# Mutating a nanobody against Peptidase M15

Target, Peptidase M15: MAKDFWKKVRFFERSHFACPCCGKCEMSEELIFKLDHIRECLGVPIIITSGFRCEFHNKAVGGVPDSSHLKGLAVDISIPTSAYRYNLITYAVILRIPRIGIGANFIHLDIDKSKPCPVMWVY

Starting binder, a 116-residue nanobody (VHH): QLQLVESGGGLVQAGGSMRLSCAASGSISTDEMGWHRQAPGKQRELVAAIHGDDTKYDDSVKGRFTISRDNTKNTVYLQMNSLKVEDTAVYYCARFGTTPNTPTYWGQGTQVTVSS

Predicted structure:
Amino acid sequence: MAKDFWKKVRFFERSHFACPCCGKCEMSEELIFKLDHIRECLGVPIIITSGFRCEFHNKAVGGVPDSSHLKGLAVDISIPTSAYRYNLITYAVILRIPRIGIGANFIHLDIDKSKPCPVMWVY
Amino acid sequence: QLQLVESGGGLVQAGGSMRLSCAASGSISTDEMGWHRQAPGKQRELVAAIHGDDTKYDDSVKGRFTISRDNTKNTVYLQMNSLKVEDTAVYYCARFGTTPNTPTYWGQGTQVTVSS
């Protein structure tokens, strides 16, 4: 069944989050609306580099077996500049994203409450 | 750009077998490769995928279809056994993108028609 909540999302489409190999996209409604709000506050495009992953794709890209991407509870976002990184983190914290991973050129946003919260880590 | 060319499709009776081939214009040994199919009036859906020694199959084809790869020929195969009318579709070879923003490369498709 198509997810009705996508009709209410302003800045993203389901295809931005679908697993590249199988097209499956079981994304959390909570996470997607938080991203929509973060995008609105940020005022510039957010480029998703990973959304939902099936088990096959998760293994292929080196994801851990319990990755929150498997549950649709995480996204990775491309980070073009240091200023963009600062602003993205600012709004993620304001919108209470509980798990934030910081890479050199991406940020992982994660709402998986089965894991330690709140946390921020570096890769 | 990587190019993918499917072959081996056609008409087959239910219960029969058919092998599809997908020749790539370059090395595919480290790529996520696979087959999707699209039946009339339906969305394109994953049939099988291969990466390294790992494989994935749609539940509807498990035990009947086998995906394999020959890296020396840069070719992916789909062996289809015990074919059913429901398997009728255009079959597309793909090299899947690693992210939603990395394009998947698709072949042109090959028609498989299973007659009762």

The site has a helical part, including target F56, H57, K59, A60 and V61, and a loop part, including A18, P20, C21, C22 and the stretch from I47 to G51. The starting binder surrounded target F56 with E32 from CDR1 and A49, H51, D54 and K56 from CDR2, and D54 also formed a salt bridge with target K59. Its framework residues H36 and L46 met target C21 and C22, while CDR3 reached target P20, C21 and T49.

Every complex described here was modeled, and every outcome is a prediction drawn from those models, with nothing measured. Numbering runs sequentially along each chain and follows no antibody scheme. Each design was built on the current lead, and its mutations were carried forward only if it ranked better.

## Design 1: P100N/N101T

Two neighbors in CDR3 changed together. P100 had rested against target T49, while N101 had no steady contact with the target.

The design ranked better than the starting nanobody and became the current lead. N100 still packed on target T49, but added a backbone-to-backbone hydrogen bond with it and hydrogen bonds to the backbone of target H16 and A18. T101 only grazed target I47, I48 and T49, and binder F96 lost its packing on target P20. Asparagine offers a backbone NH and a side-chain amide, both missing from proline, which plausibly suits this exposed target backbone. The credit still belongs to the pair.

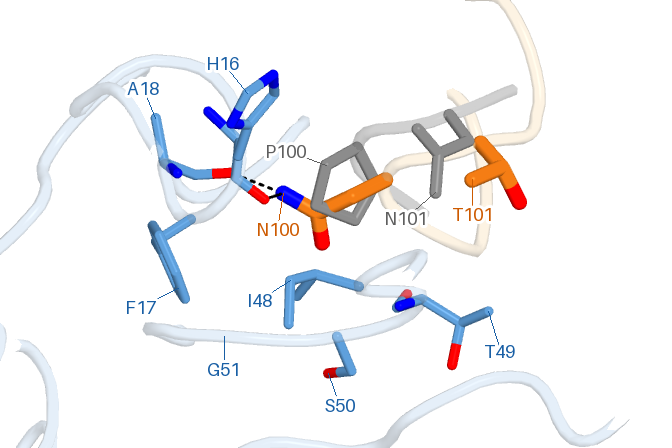
P100N/N101T near target H16, A18 and T49, with old side chains in gray, new ones in orange and target residues in blue. The close-ups each come from a single predicted structure, whose polar contacts are dashed; the description keeps to bonds found in a majority of the models.

## Design 2: F96Y

This mutation added a hydroxyl to the CDR3 ring that lay against target C21.

Predicted affinity decreased sharply. Y96 packed on both target P20 and C21, so the contacts do not explain the loss. One possibility is that the hydroxyl was partly buried without a hydrogen-bond partner.

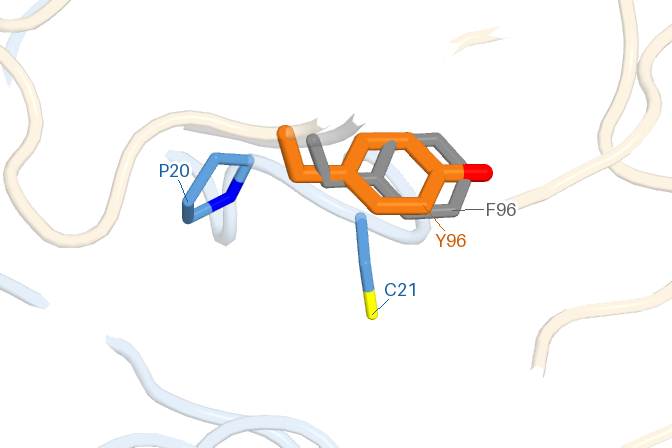
F96Y beside target P20 and C21.

## Design 3: T98F/T104N

Both of these CDR3 threonines had been marginal contacts, T98 brushing target H57 and V61, and T104 brushing target P20.

The predicted effect was positive, and both mutations joined the current lead. F98 packed against target V61, and N104 hydrogen-bonded to the backbone of target P20. Nearby, binder F96 regained target P20 and binder T101 settled onto target T49. A larger hydrophobic group and a longer polar one probably each reached a suitable partner, though their shares cannot be separated.

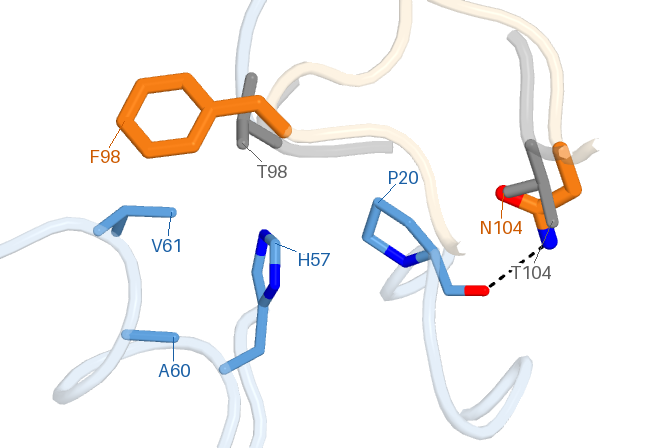
T98F/T104N with target P20, H57, A60 and V61.

## Design 4: A49I/G97D

Two very small residues were enlarged. A49 in CDR2 had packed on target F56, and G97 in CDR3 had lightly touched target P20 and H57.

The pair underperformed badly in silico. No reliable binding pose emerged, so there were no new contacts to interpret. Crowding at either position, or a poorly accommodated charge at 97, could have been responsible.

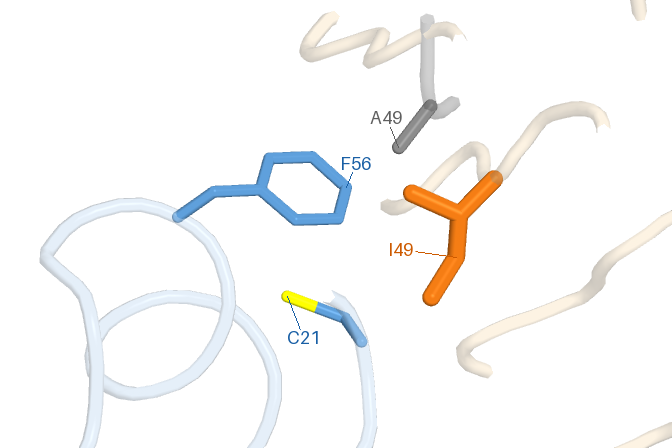
A49I with target C21 and F56.

## Design 5: I50V/T55I

These CDR2 mutations shortened one side chain and made another more hydrophobic. Both original residues had only skimmed target F56.

The design ranked far worse than the current lead, and its placement on the target was uncertain. Such faint original contacts hardly account for that. One or both residues may help shape CDR2 for the neighbors that do meet the target.

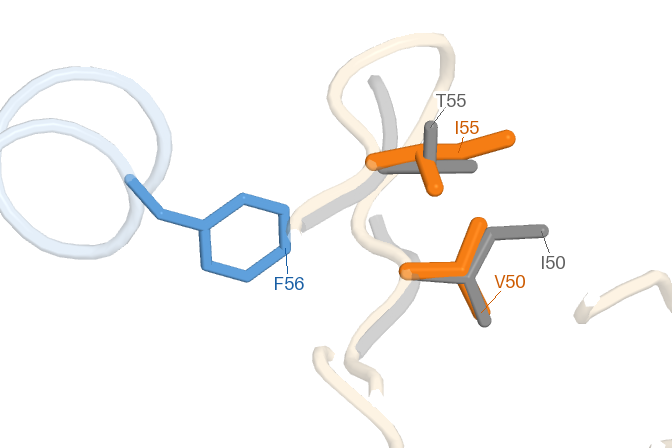
I50V/T55I laid onto the earlier design's pose, near target F56.

## Design 6: F98E/N100S

In CDR3, F98 had covered target V61, while N100 had hydrogen-bonded to the backbone of target H16, A18 and T49.

The result was a large predicted loss. E98 made a hydrogen bond from its backbone to target H57 but gave up the V61 packing. S100 merely grazed target H16, I48 and T49, and binder T101 no longer packed on target T49. Glutamate is a poor partner for valine, and serine is probably too short to bridge what asparagine did, so either could have hurt.

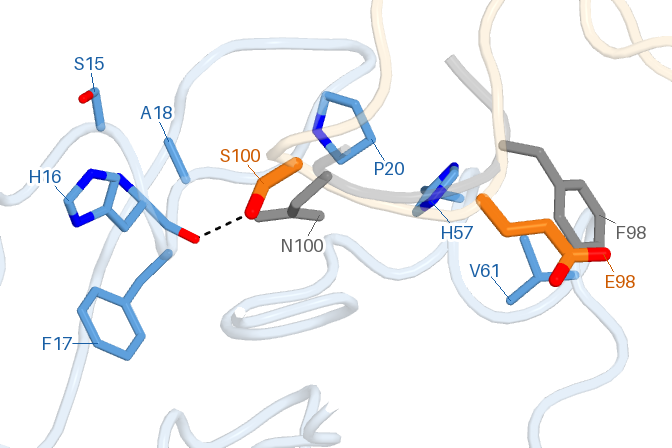
F98E/N100S with target H16, A18, P20, H57 and V61.

## Design 7: H51L

Leucine replaced the CDR2 histidine that sat against target F56 and A60.

Predicted affinity fell steeply. L51 kept both partners, although binder E32 lost its packing on target A60. That small change explains little of the drop. Histidine's flat shape or polarity may matter here in a way that a branched hydrocarbon cannot reproduce.

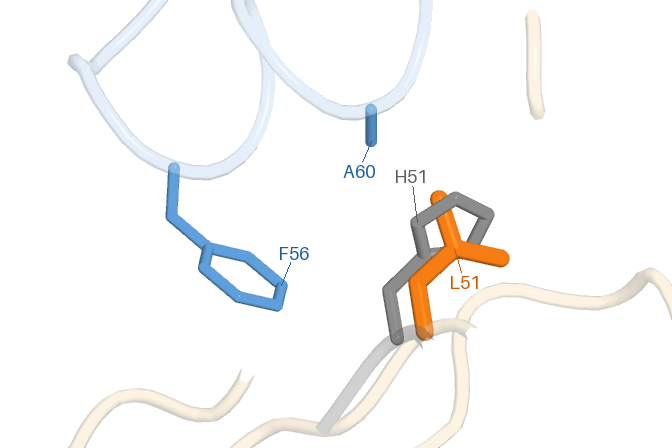
H51L against target F56 and A60.

## Design 8: N100L

This CDR3 mutation exchanged an amide for a hydrocarbon of similar size. N100 had packed on target T49 and bonded to the backbone of target H16, A18 and T49.

The predicted effect was strongly negative, and the complex could not be modeled with confidence. A leucine side chain cannot form hydrogen bonds, which suggests that filling this space is not enough without the polar group.

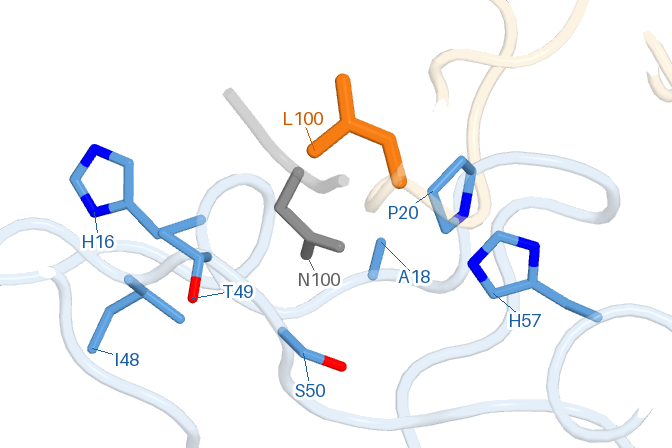
N100L overlaid on the earlier design's pose, among target H16, A18, P20 and T49.

## Design 9: E32T/T99Y

E32 in CDR1 had packed on target F56, H57 and A60 and hydrogen-bonded to H57. T99 in CDR3 had leaned on target T49.

This combination ranked far worse and gave no trustworthy pose. Threonine may have covered too little of the helix, or tyrosine may have been too bulky at 99, but neither was tested alone.

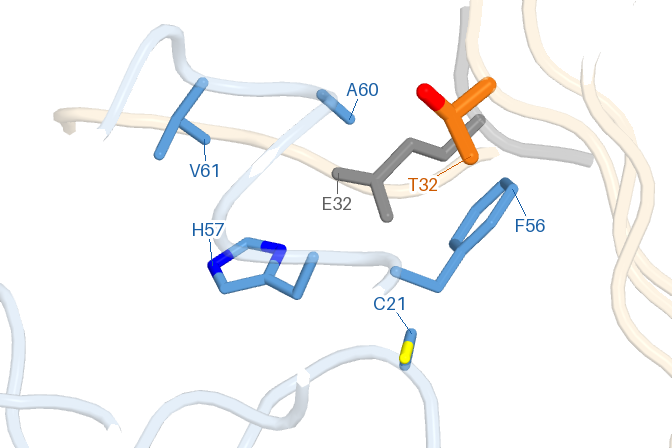
E32T near target F56, H57 and A60.

## Design 10: K56V

Binder K56, in CDR2, had lain against the ring of target F56 and was changed to valine.

A large predicted loss followed, with no dependable pose. Lysine's long, flexible chain can pack on a ring while leaving its charge in water. Valine probably lacked that reach, although the missing charge could also have mattered.

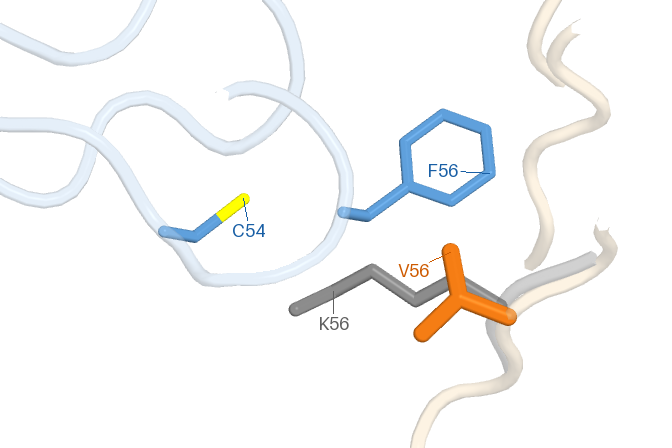
K56V placed on the earlier design's pose, beside target C54 and F56.

## Design 11: E32F/N104M

Two polar residues became hydrophobic. E32 in CDR1 had contacted target F56, H57 and A60, and N104 in CDR3 had bonded to the backbone of target P20.

In silico, the design underperformed by a wide margin. F32 packed on target F56 and H57 but not A60, and M104 scarcely reached target P20. The backbone of binder F98 gained a hydrogen bond to target H57, but binder H36 lost its bond to target C21 and binder F96 its packing on target P20. A looser fit along that target loop is a plausible cause, and either mutation could have produced it.

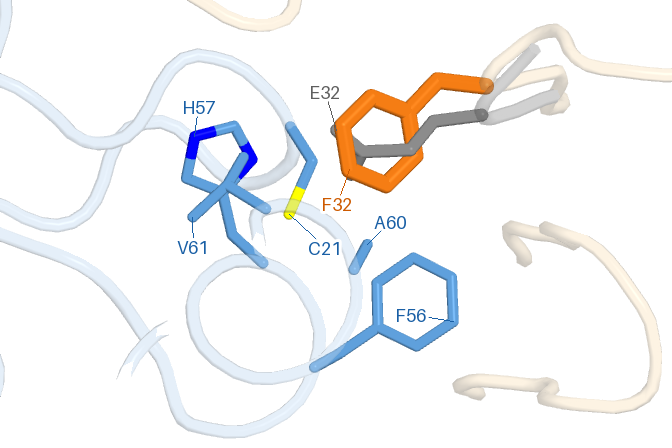
E32F with target C21, F56, H57 and A60.

## Design 12: G97E

A charged side chain was added at the CDR3 glycine, which had been in slight contact with target P20 and H57.

Predicted affinity decreased greatly. E97 made the same faint contacts, so they offer no explanation. The loop may need glycine's backbone freedom, or the spot may disfavor a negative charge. Both readings also fit the design containing G97D.

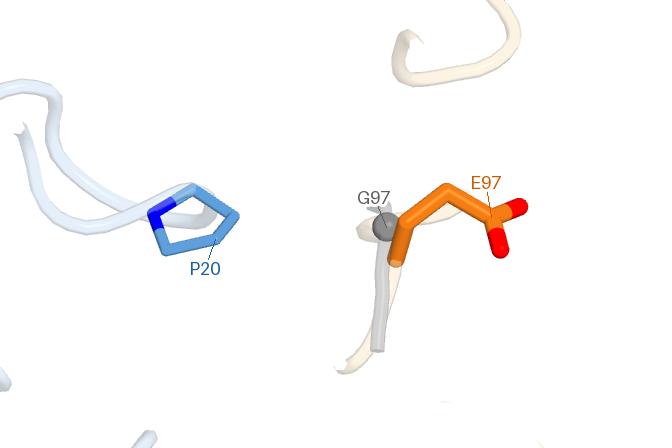
G97E next to target P20.

## Design 13: F96G/T101I

Within CDR3, F96 had packed on target P20 and C21, and T101 on target T49.

The design ranked far below the current lead, and its binding mode was unresolved. Removing the ring probably left a gap and loosened the loop, though a cost from T101I cannot be excluded.

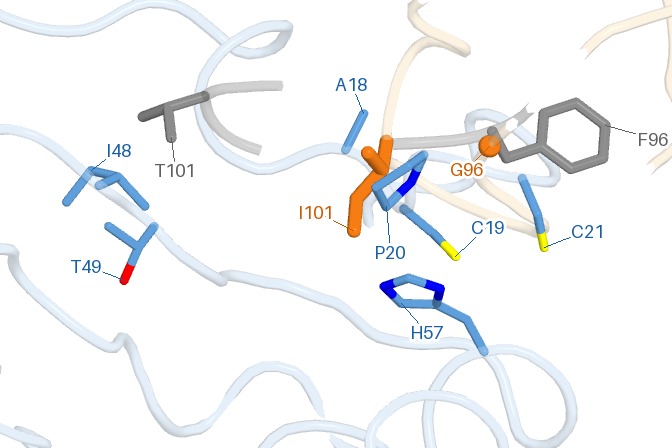
F96G/T101I laid onto the earlier design's pose, with target P20, C21, I48 and T49.

## Design 14: A49I

Here the CDR2 alanine that packed on target F56 became isoleucine with no accompanying mutation.

The predicted effect was heavily negative, and no pose was convincing. A49I was therefore enough to cause a large loss without G97D. The likely reason is that the target's ring leaves room for little more than a methyl group.

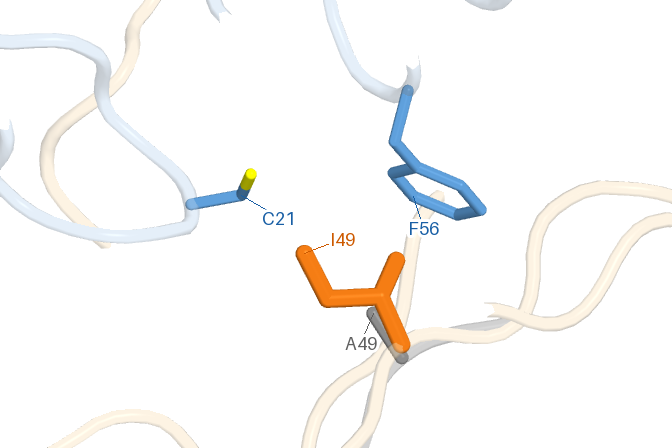
A49I overlaid on the earlier design's pose, near target C21 and F56.

## Design 15: H51D/F98W

H51 in CDR2 had rested on target F56 and A60, and F98 in CDR3 on target V61.

Together the mutations brought a large predicted loss and left the pose in doubt. Aspartate would put a charge against a nonpolar patch and, like leucine earlier, remove the histidine ring. Tryptophan may have been too large, but this pair cannot establish that.

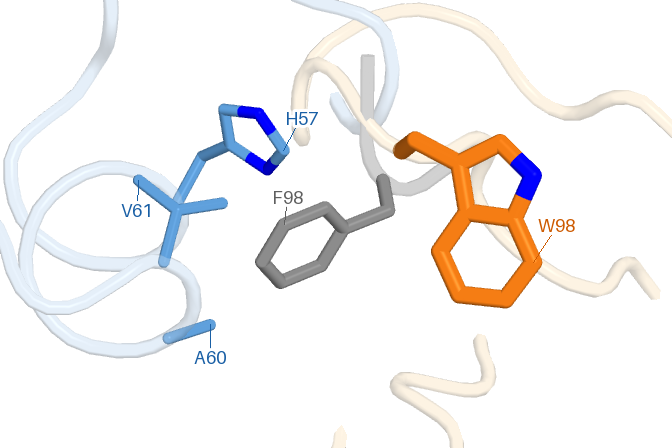
F98W placed on the earlier design's pose, with target H57, A60 and V61.

## Design 16: E32I

Isoleucine replaced the CDR1 glutamate, which had packed on target F56, H57 and A60 and hydrogen-bonded to H57.

This design outperformed the current lead in silico and took its place. I32 packed on target F56 and A60 and gave up H57, which gained a hydrogen bond from the backbone of binder F98. A medium-sized hydrophobic residue probably suits this patch better than a carboxylate, which is costly to remove from water. The F98 bond had also appeared with E32F/N104M, so it did not guarantee a gain. Threonine and phenylalanine may have fitted less well at 32, but both came with second mutations.

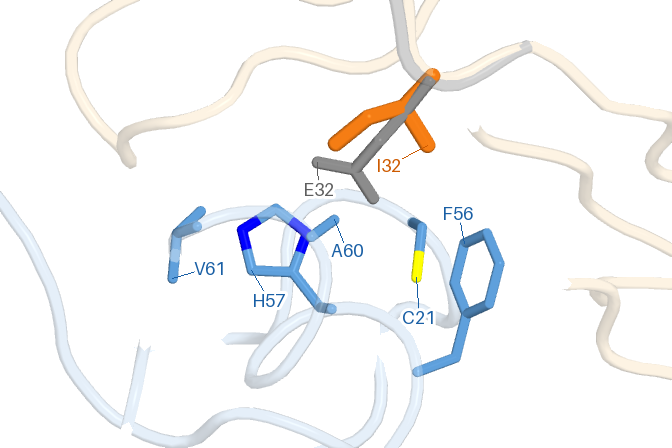
E32I among target F56, H57, A60 and V61.

## Design 17: I32Q/T101F

I32 in CDR1 had been packing on target F56 and A60, and T101 in CDR3 on target T49.

The pair ranked much worse, with no credible pose to inspect. Glutamine returned a polar group to the nonpolar patch, and phenylalanine added considerable bulk at 101. Either might explain the result.

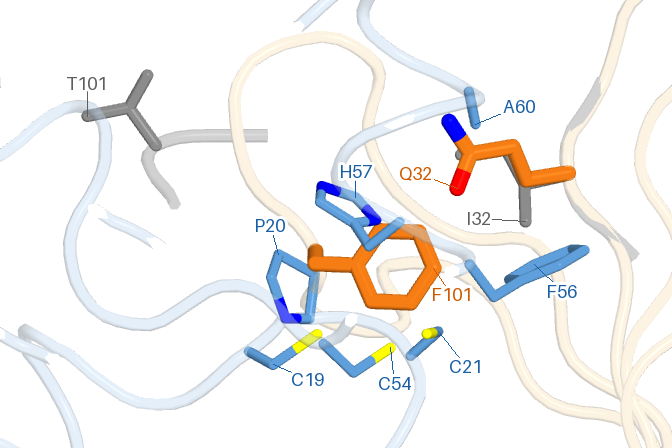
I32Q/T101F laid onto the earlier design's pose, with target P20, C21, F56 and A60.

## Design 18: I50R

A long, positively charged residue replaced I50 in CDR2, which had only brushed target F56.

Predicted affinity was essentially unchanged, and the current lead kept I50. R50 made the same glancing contact, so the side chain probably points away from the interface. This tolerance casts some suspicion on T55I in the earlier I50V/T55I pair, although valine was never tested alone.

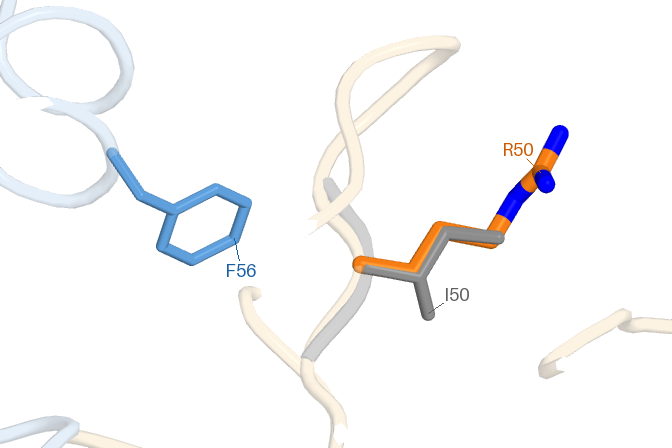
I50R near target F56.

## Design 19: N100G

This mutation removed the side chain of N100 in CDR3. In the current lead, that residue packed on target P20 and T49 and hydrogen-bonded to the backbone of target H16, A18 and T49.

The predicted loss was large. G100 retained only the backbone-to-backbone bond with target T49. Together with the leucine and serine variants, this points to the asparagine side chain as the important feature, though added flexibility may also have contributed.

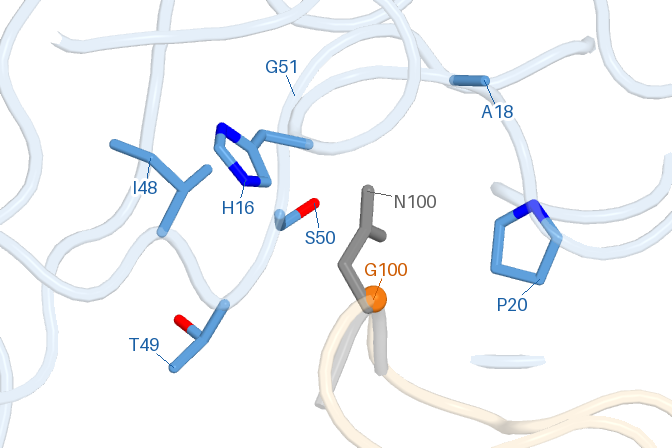
N100G with target H16, A18, P20 and T49.

## The resulting design: E32I/T98F/P100N/N101T/T104N

Design 16 was the best overall. It ranked far better than the starting nanobody, and its interface was modeled with confidence.

Its sequence: QLQLVESGGGLVQAGGSMRLSCAASGSISTDIMGWHRQAPGKQRELVAAIHGDDTKYDDSVKGRFTISRDNTKNTVYLQMNSLKVEDTAVYYCARFGFTNTTPNYWGQGTQVTVSS

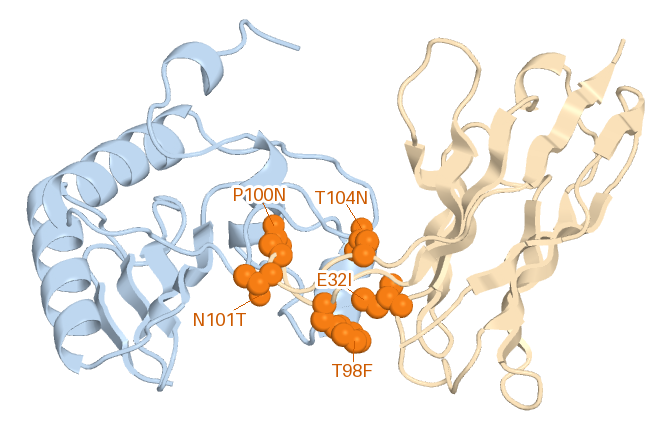
The whole final complex, with the target in pale blue, the binder in pale orange and side chains that differ from the start as orange spheres.

## What this target wants from a binder

On the target helix, the predictions favored closely fitted packing around F56 and A60, supplied by binder isoleucine at 32, alanine at 49, histidine at 51 and lysine at 56. Binder F98 extended that coverage to target V61, and D54 paired with target K59.

Along the target's exposed backbone, they favored amide side chains: binder N100 for target H16 and A18, and N104 for target P20, although the evidence for 98, 101 and 104 came only from paired mutations. Binder F96 covered target P20 and C21, and T101 rested on target T49. Framework H36 and L46 contacted target C21 and C22 but, like D54, were never varied.

The predictions argued against enlarging binder A49, putting an acidic residue at G97, adding a hydroxyl to F96 or removing the amide of N100. Extra hydrophobicity was no general remedy: isoleucine brought a predicted gain at 32, whereas isoleucine at 49, leucine at 51 and valine at 56 each brought a large predicted loss at positions facing the same target ring.